# Mutating an antibody against an AsnC family regulator

The target is a bacterial AsnC family transcriptional regulator: MQIKKRPIRAYVLIHVRAGHAKNVARALSETPGVRSAHACWGVPDVFAYVEVGSERELDSLVMEKIQKMDGVERTDTHIALD

The starting antibody Fv, numbered sequentially along each chain, is: VH: EVQLVQSGAEVKKPGASVKVSCKASGYTSPFNLIHWVRQAPGQGLEWIGYIFPPINYATYRRKFQGRVTMTADTSTSTVYMELSSLRSEDTAVYYCARGPGEIDSPYFAYWGQGTLVTVSS VL: DVQVTQSPSSLSASVGDRVTITCRSSQSLKDDDGDDTLSWYLHKPGKAPQLLIYEASNRASGVPDRFSGSGSGTDFTLTISSLQPEDFATYYCQQIYKGPLTFGQGTKVEIK

Computed backbone of the complex, before any changes:
Amino acid sequence: MQIKKRPIRAYVLIHVRAGHAKNVARALSETPGVRSAHACWGVPDVFAYVEVGSERELDSLVMEKIQKMDGVERTDTHIALD
Amino acid sequence: EVQLVQSGAEVKKPGASVKVSCKASGYTSPFNLIHWVRQAPGQGLEWIGYIFPPINYATYRRKFQGRVTMTADTSTSTVYMELSSLRSEDTAVYYCARGPGEIDSPYFAYWGQGTLVTVSS
Amino acid sequence: DVQVTQSPSSLSASVGDRVTITCRSSQSLKDDDGDDTLSWYLHKPGKAPQLLIYEASNRASGVPDRFSGSGSGTDFTLTISSLQPEDFATYYCQQIYKGPLTFGQGTKVEIK
Repeated sequence: MQIKKRPIRAYVLIHVRAGHAKNVARALSETPGVRSAHACWGVPDVFAYVEVGSERELDSLVMEKIQKMDGVERTDTHIALD
Repeated sequence: EVQLVQSGAEVKKPGASVKVSCKASGYTSPFNLIHWVRQAPGQGLEWIGYIFPPINYATYRRKFQGRVTMTADTSTSTVYMELSSLRSEDTAVYYCARGPGEIDSPYFAYWGQGTLVTVSS
Repeated sequence: DVQVTQSPSSLSASVGDRVTITCRSSQSLKDDDGDDTLSWYLHKPGKAPQLLIYEASNRASGVPDRFSGSGSGTDFTLTISSLQPEDFATYYCQQIYKGPLTFGQGTKVEIK
């Protein structure tokens, strides 16, 4: 009997250059693994809720996609606990 | 139908702390930020900061950094704002507020009823 | 910090008057989409503030047509086309362009 592996759920807190919050949130909402993104204007500027299959996928999503989006200055990742 | 209900008025002495609660009910999104705003007598509205309840992540205006702590209890849909080292100029009505719910934009569609905190010697 | 400044600080008016309140920002409030990140609130003593206008010109749900917002960039106006008895209150603009979020000092609209 195999139990299906639970996805990794995380919140990524994203700081952007002023005026970029809506465009970053939109780009996030189009990114695989991102379940939702919320522009918060200024402190931090965007929250992204992500679900991925592994910690490796989470690291790749954050470092290779989110951190490279135009306007993104800093991210902080928080793994969601059950 | 969203409703934010705050705890009752408080009277405190200088140097004490106060903890104000804000309970959300009705339709809510798990991604709603809860902001705190105050109004001192004869003054305008002043933004204090916000909390993101799912992970207890909070951000504060610089003047409050070190004196304010925001926490959340998601099991009761309640957030708290604690202000320490109270001074007479902290006398104000404290409001919790949130955006409209689809995007957590800080144009505050929903407000608590306010909590008067009086700091007097 | 982005500062917003309202004018006038107070005014006296009669029911039926047209009222105009201005809000000036220390810098442009346009975001990357070209939207103006400014809102207006109504506040009465003993009550919570009420959102009137978001993104400079959009009326919030349930807000009467007599309220309108206009302006762009740094200069914004709230207009009440025909003042009603329930409109005597203090009005605040708020910028949400970047943190910290800041409100204008308020404009008190009083009965003449």

All structures here are predicted, and every change in binding is computed from them rather than measured.

The first variant mutates heavy tyrosine 57 to leucine in CDR-H2 and light isoleucine 96 to leucine in CDR-L3. It underperforms in silico, so the starting design remains the baseline. Heavy Tyr57 lies against target Leu13, Pro44 and Phe47, while light Ile96 only grazes target Trp41. Losing the broad aromatic ring may be the cost, but neither leucine can be placed reliably.

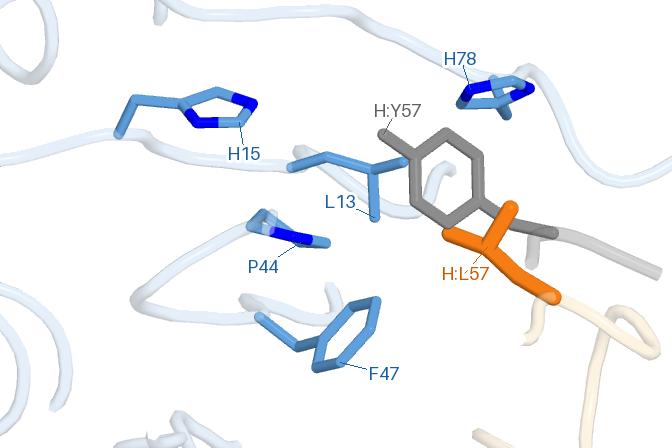
Heavy tyrosine 57 to leucine, with the old side chain gray, the new one orange, and target Leu13, Pro44 and Phe47 blue. In every panel, a dashed line is a polar contact in that particular model; only those that persist from model to model count as bonds in the text.

The next variant combines heavy phenylalanine 31 to glutamate, heavy glutamate 102 to serine, light aspartate 33 to valine and light tyrosine 97 to phenylalanine. It is expected to be a stronger binder and becomes the baseline. In CDR-H1, heavy Phe31 rests on target Tyr11, His38 and Tyr49, whereas glutamate hydrogen bonds to Tyr11, Ser36 and His38. A carboxylate plausibly suits these donors, though no single mutation can take the credit. Light Val33 gives up a salt bridge to target Arg26, heavy Ser102 makes no lasting contact, and light Phe97 keeps the packing on target Ala18 and Gly19.

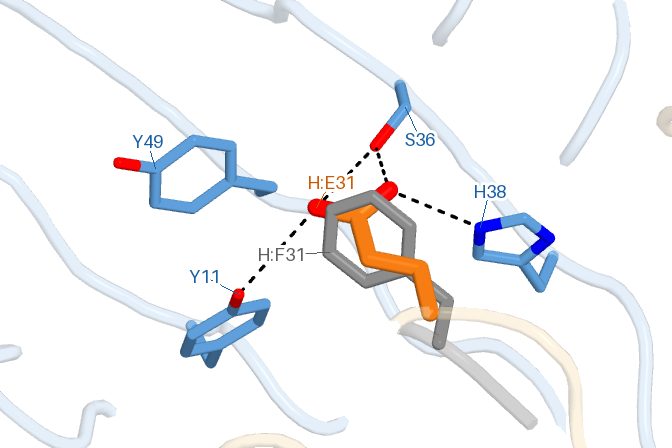
Heavy phenylalanine 31 to glutamate, beside target Tyr11, Ser36, His38 and Tyr49.

Mutating heavy leucine 33 to isoleucine in CDR-H1 and light leucine 101 to histidine in CDR-L3 leaves predicted binding about the same, and neither is kept. The heavy residue still meets target Cys40 and Phe47, and the light one still meets target Trp41, suggesting that both replacements do the old job.

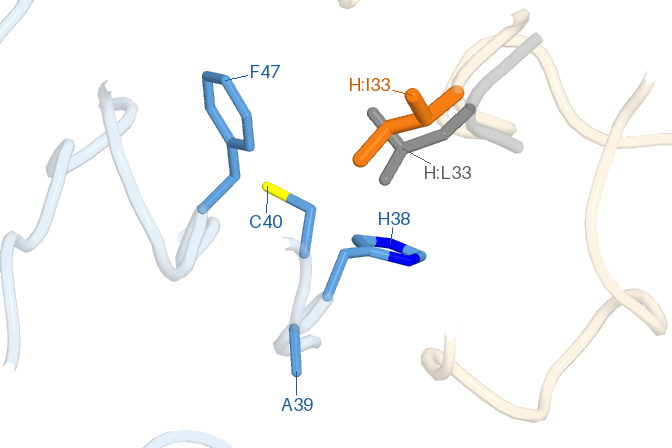
Heavy leucine 33 to isoleucine, near target Cys40 and Phe47.

In CDR-L3, light isoleucine 96 to leucine with light lysine 98 to tyrosine outperforms the baseline in silico, and both carry forward. Light Tyr98 touches target Ala18 just as lysine does, while light Leu96 loses a backbone hydrogen bond and most of its contact with target Trp41. The gain may arise elsewhere, since heavy Tyr50 and Thr59 now reach target Val43.

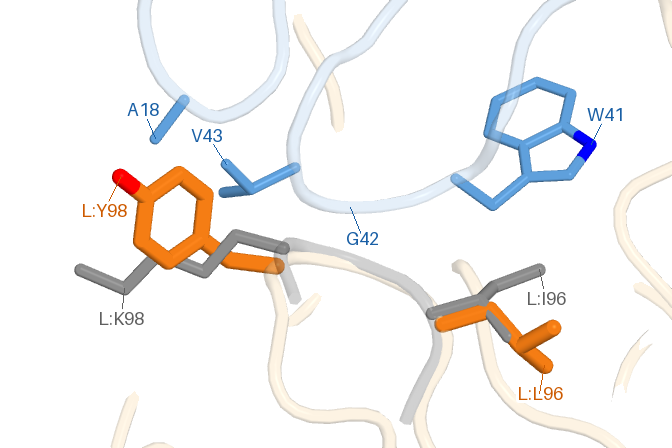
Light lysine 98 to tyrosine and isoleucine 96 to leucine, with target Ala18, Trp41 and Val43.

Heavy glutamate 31 to arginine, heavy tyrosine 50 to leucine, light valine 33 to threonine and light phenylalanine 97 to glutamine together underperform badly in silico and are dropped. Heavy Arg31 loses the hydrogen bonds to target Ser36 and His38 and sits near target Arg9, which probably repels it. Heavy Leu50, in CDR-H2, keeps only target Val43, and light Gln97 loses its seat on target Ala18 and Gly19. A new hydrogen bond from light Thr33 to target Lys22 apparently cannot compensate.

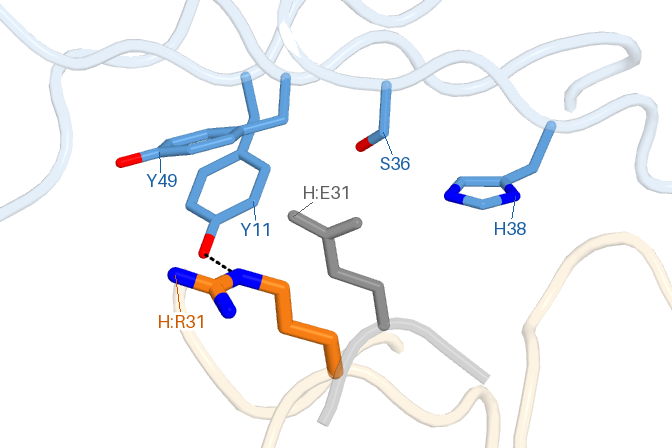
Heavy glutamate 31 to arginine, with target Tyr11, Ser36 and His38.

A CDR-H3 variant, heavy aspartate 104 to glutamate plus heavy serine 105 to methionine, is expected to be a weaker binder, so the baseline stands. Both original residues merely brush target Trp41, and the longer side chains add no firm contact. The cost may be indirect, as packing on target Gly19, Lys22 and Val43 is lost elsewhere.

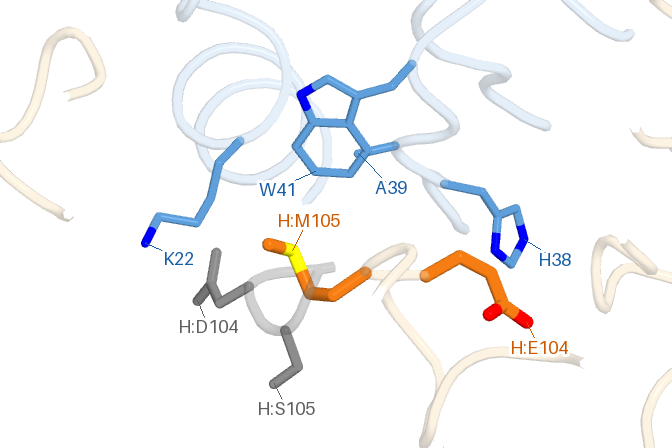
Heavy aspartate 104 to glutamate and serine 105 to methionine near target Lys22 and Trp41, with the old binder overlaid on the new pose.

Pairing heavy tyrosine 50 to isoleucine with light leucine 96 to isoleucine underperforms in silico and is set aside. Heavy Tyr50 covers target Cys40, Val43, Pro44 and Phe47 and hydrogen bonds to the backbone of Val43 and Pro44. The shorter, nonpolar isoleucine holds none of these. That is the likelier cause, because light position 96 skims target Trp41 either way.

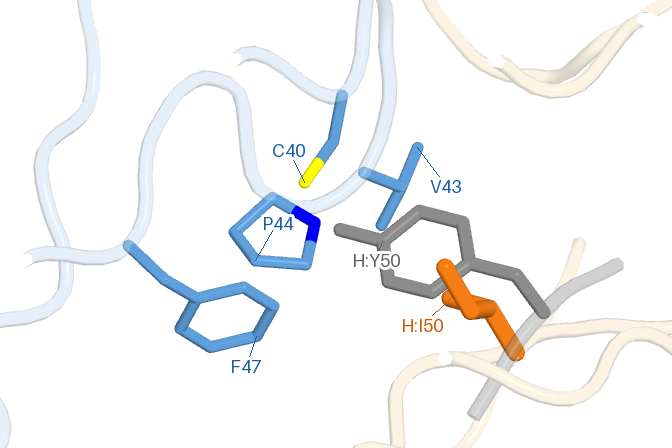
Heavy tyrosine 50 to isoleucine, facing target Cys40, Val43, Pro44 and Phe47.

With heavy tyrosine 107 to lysine in CDR-H3 and light tyrosine 98 to lysine, the antibody is expected to be a stronger binder, and this becomes the baseline. The contacts do not explain why. Neither residue at heavy 107 engages the target consistently, and light 98 touches target Ala18 in both forms.

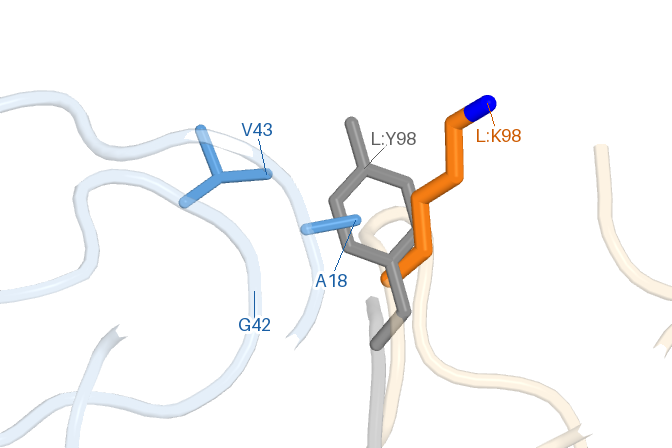
Light tyrosine 98 to lysine, near target Ala18, Gly42 and Val43.

Heavy isoleucine 55 to methionine in CDR-H2 and heavy proline 106 to lysine in CDR-H3 underperform in silico and are not kept. Methionine adds target Phe47 to the existing contacts with Tyr11, Leu13 and His78. Lysine retains target Trp41 but also meets target Lys22, and heavy Glu31 loses target Tyr11. Neighboring positive charges or a looser loop could outweigh the extra packing.

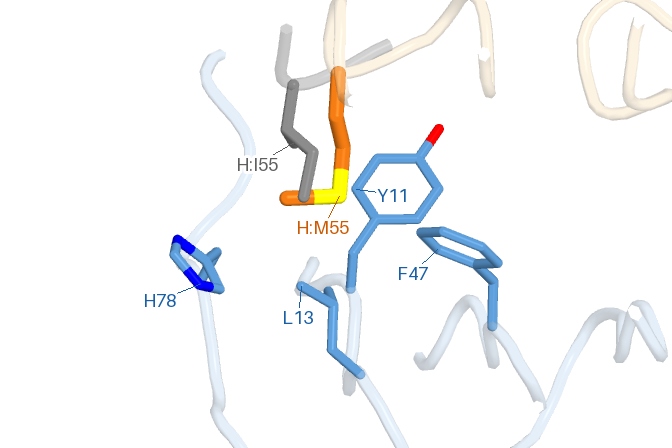
Heavy isoleucine 55 to methionine, among target Tyr11, Leu13, Phe47 and His78.

Next come heavy leucine 33 to phenylalanine, heavy tyrosine 57 to arginine, heavy isoleucine 103 to leucine and light phenylalanine 97 to histidine. This variant is expected to be a much weaker binder and is discarded. Heavy Arg57 trades the hydrophobic patch of target Leu13, Pro44 and Phe47 for a salt bridge to Asp76 and a hydrogen bond to His78. Light His97 leaves target Ala18 and Gly19. These losses seem to dominate, even though heavy Leu103 in CDR-H3 extends from target Ala25 to Ala37 and His38.

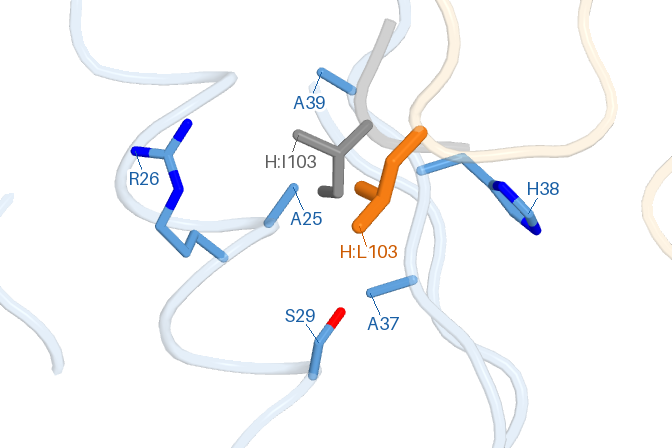
Heavy isoleucine 103 to leucine, with target Ala25, Ala37 and His38.

The baseline also stays after heavy proline 106 to alanine with light leucine 96 to alanine is tried, a pair that underperforms in silico. Heavy Ala106 still touches target Trp41, and light Ala96 gains a backbone hydrogen bond to it. However, heavy Glu31 loses its side-chain bonds to target Tyr11 and His38, gaining a backbone bond to His38 instead, so the smaller residues may shift how the antibody sits.

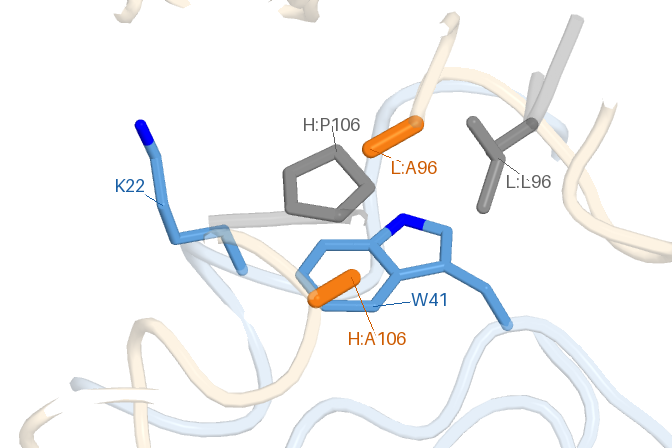
Heavy proline 106 to alanine and light leucine 96 to alanine, near target Lys22 and Trp41.

Combining heavy isoleucine 55 to tyrosine, heavy proline 106 to isoleucine, light aspartate 31 to leucine and light aspartate 32 to serine underperforms by a wide margin in silico, and none carries forward. Heavy Tyr55 keeps target Tyr11 but loses Leu13 and His78, and heavy Glu31 again loses side-chain bonds. In CDR-L1, the new residues preserve contact with target Gly19, His20 and Asn23, which tentatively points to the heavy mutations.

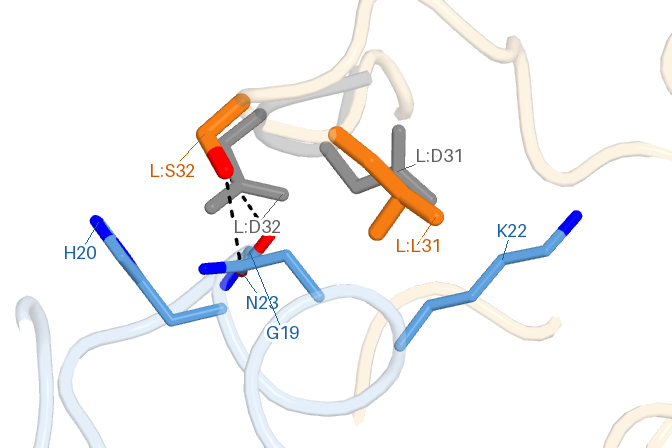
Light aspartate 32 to serine and aspartate 31 to leucine, beside target Gly19, His20, Lys22 and Asn23.

Heavy tyrosine 57 to phenylalanine plus light leucine 96 to tyrosine is expected to give a far weaker binder, leaving the baseline unchanged. Locally, little explains so large a drop: heavy Phe57 retains the tyrosine's packing, and light Tyr96 makes a backbone hydrogen bond to target Trp41. Farther away, heavy Glu31 loses target Ser36 and His38, which may contribute.

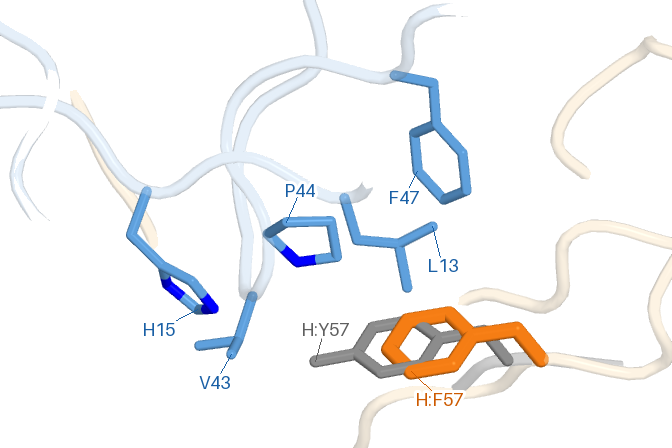
Heavy tyrosine 57 to phenylalanine, with target Leu13, Val43, Pro44 and Phe47.

Another variant carries heavy isoleucine 55 to serine, heavy proline 100 to glycine, heavy proline 106 to phenylalanine and light glutamate 55 to tyrosine. It underperforms sharply in silico and is dropped. Heavy Ser55 loses target Leu13 and His78, heavy Gly100 loses target Trp41, and light Tyr55 in CDR-L2 gives up a salt bridge to target Lys22. Heavy Phe106 spreads over target Ala39, Cys40 and Trp41, but removing both prolines probably loosens CDR-H3.

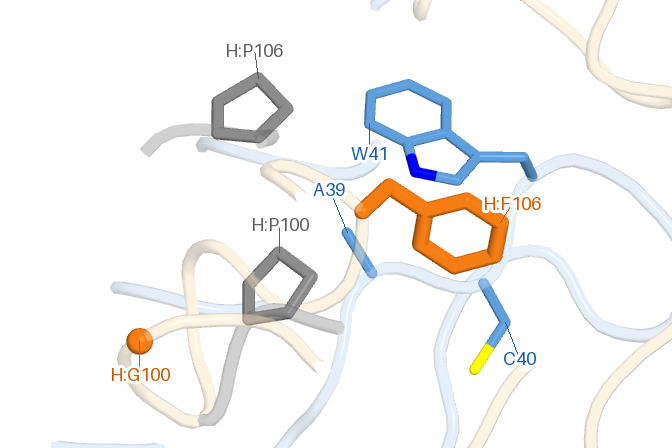
Heavy proline 106 to phenylalanine and proline 100 to glycine near target Ala39, Cys40 and Trp41, with the old binder overlaid on the new pose.

After heavy tyrosine 50 to glutamine and heavy phenylalanine 52 to tyrosine, both in CDR-H2, a weaker binder is expected, and the baseline holds. Heavy Tyr52 keeps the ring's contacts with target Tyr11 and Phe47. Heavy Gln50 only grazes the target and makes no bonds to its backbone, suggesting that polarity cannot replace tyrosine's shape and reach.

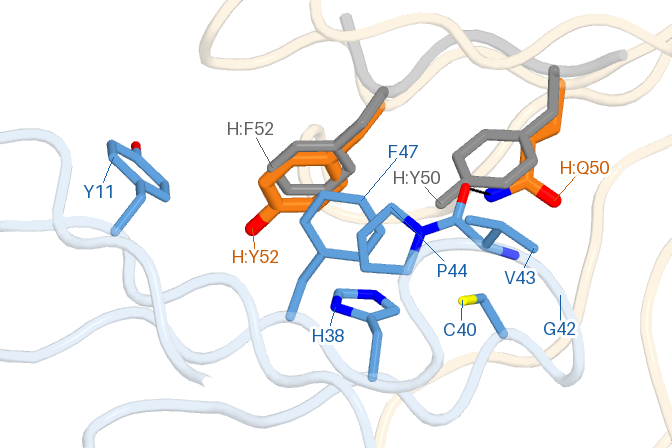
Heavy tyrosine 50 to glutamine and phenylalanine 52 to tyrosine, with target Tyr11, Val43, Pro44 and Phe47.

Light valine 33 to glycine with light phenylalanine 97 to leucine greatly underperforms in silico and is not adopted. Glycine leaves CDR-L1 without valine's contact to target Lys22, while leucine reaches target Ala18 but no longer Gly19. A flat ring may cover these small residues better than a branched side chain does.

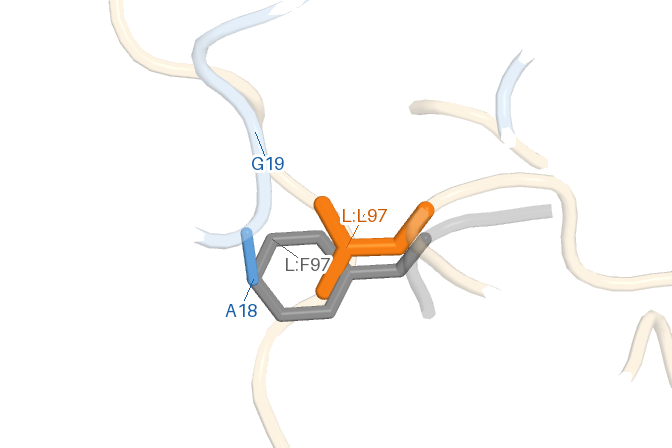
Light phenylalanine 97 to leucine, beside target Ala18 and Gly19.

A variant with heavy glutamate 31 to phenylalanine and heavy proline 106 to alanine is expected to be a weaker binder and is set aside. Heavy Phe31 touches target Tyr49 and bonds to His38 through its backbone, but its ring cannot reproduce glutamate's hydrogen bonds. Heavy Ala106 keeps target Trp41, yet it may share the blame.

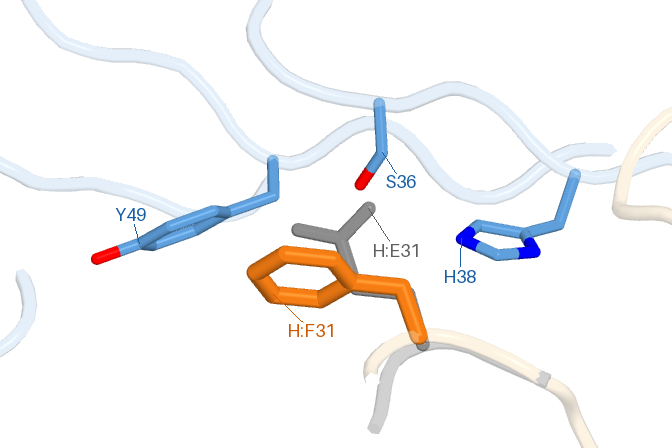
Heavy glutamate 31 to phenylalanine near target Ser36, His38 and Tyr49, with the old binder overlaid on the new pose.

Heavy phenylalanine 52 to leucine and light phenylalanine 97 to leucine together underperform severely in silico, and neither is kept. Heavy Leu52 holds target Phe47 but loses Tyr11, light Leu97 has no stable contact, and heavy Glu31 loses bonds to target Tyr11 and Ser36. Hydrophobicity alone seems a poor substitute for these rings.

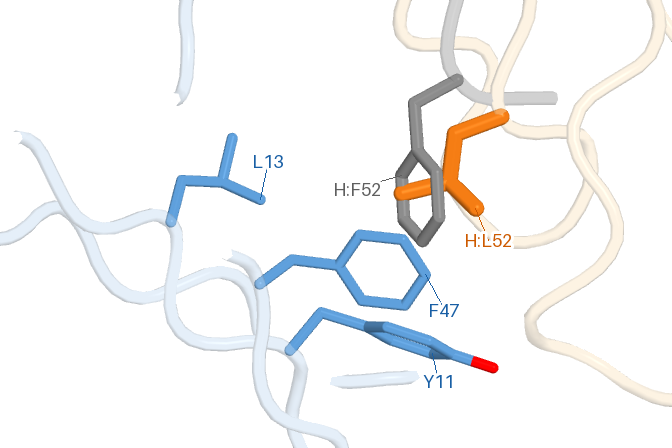
Heavy phenylalanine 52 to leucine, with target Tyr11, Leu13 and Phe47.

The best design overall carries heavy Glu31, Ser102 and Lys107 and light Val33, Leu96 and Phe97. Its interface is confidently predicted, and it is expected to be a much stronger binder than the starting antibody: VH: EVQLVQSGAEVKKPGASVKVSCKASGYTSPENLIHWVRQAPGQGLEWIGYIFPPINYATYRRKFQGRVTMTADTSTSTVYMELSSLRSEDTAVYYCARGPGSIDSPKFAYWGQGTLVTVSS VL: DVQVTQSPSSLSASVGDRVTITCRSSQSLKDDVGDDTLSWYLHKPGKAPQLLIYEASNRASGVPDRFSGSGSGTDFTLTISSLQPEDFATYYCQQLFKGPLTFGQGTKVEIK

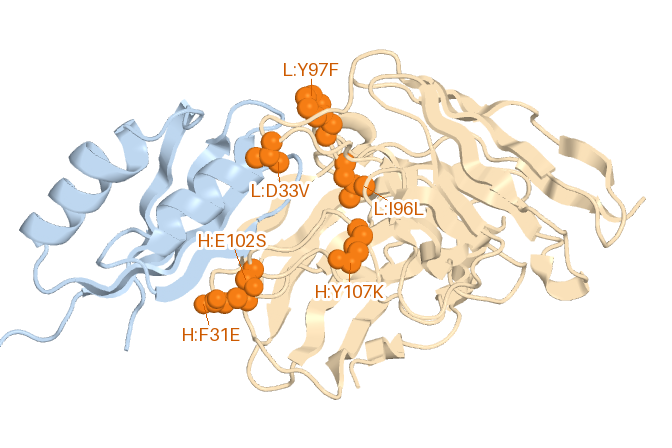
The final complex, with the target pale blue, the binder pale orange and side chains that differ from the start as orange spheres.

Against this target, the predictions favor aromatic and hydrophobic cover for the surface around Tyr11, Leu13, Pro44 and Phe47. Heavy Tyr50, Phe52, Ile55 and Tyr57 supply it, with Tyr50 also bonding to the target backbone, and either leucine or isoleucine serves at heavy 33. Nearby, target Tyr11, Ser36 and His38 appear to prefer a hydrogen bond acceptor such as heavy Glu31. Prolines at heavy 100 and 106 sit against target Trp41. On the light chain, the favored arrangement has Phe97 over target Ala18 and Gly19, Asp32 bonding to target Gly19 and Asn23, and acidic Asp35 and Glu55 paired with target Lys22.

The predictions disfavor positive charge at heavy 31, removing the CDR-H2 rings, and replacing heavy Ile55, heavy Pro106 or light Phe97. Because the mutations come in groups, each preference is an inference. Across them, a new local contact often fails to help when established contacts slip elsewhere.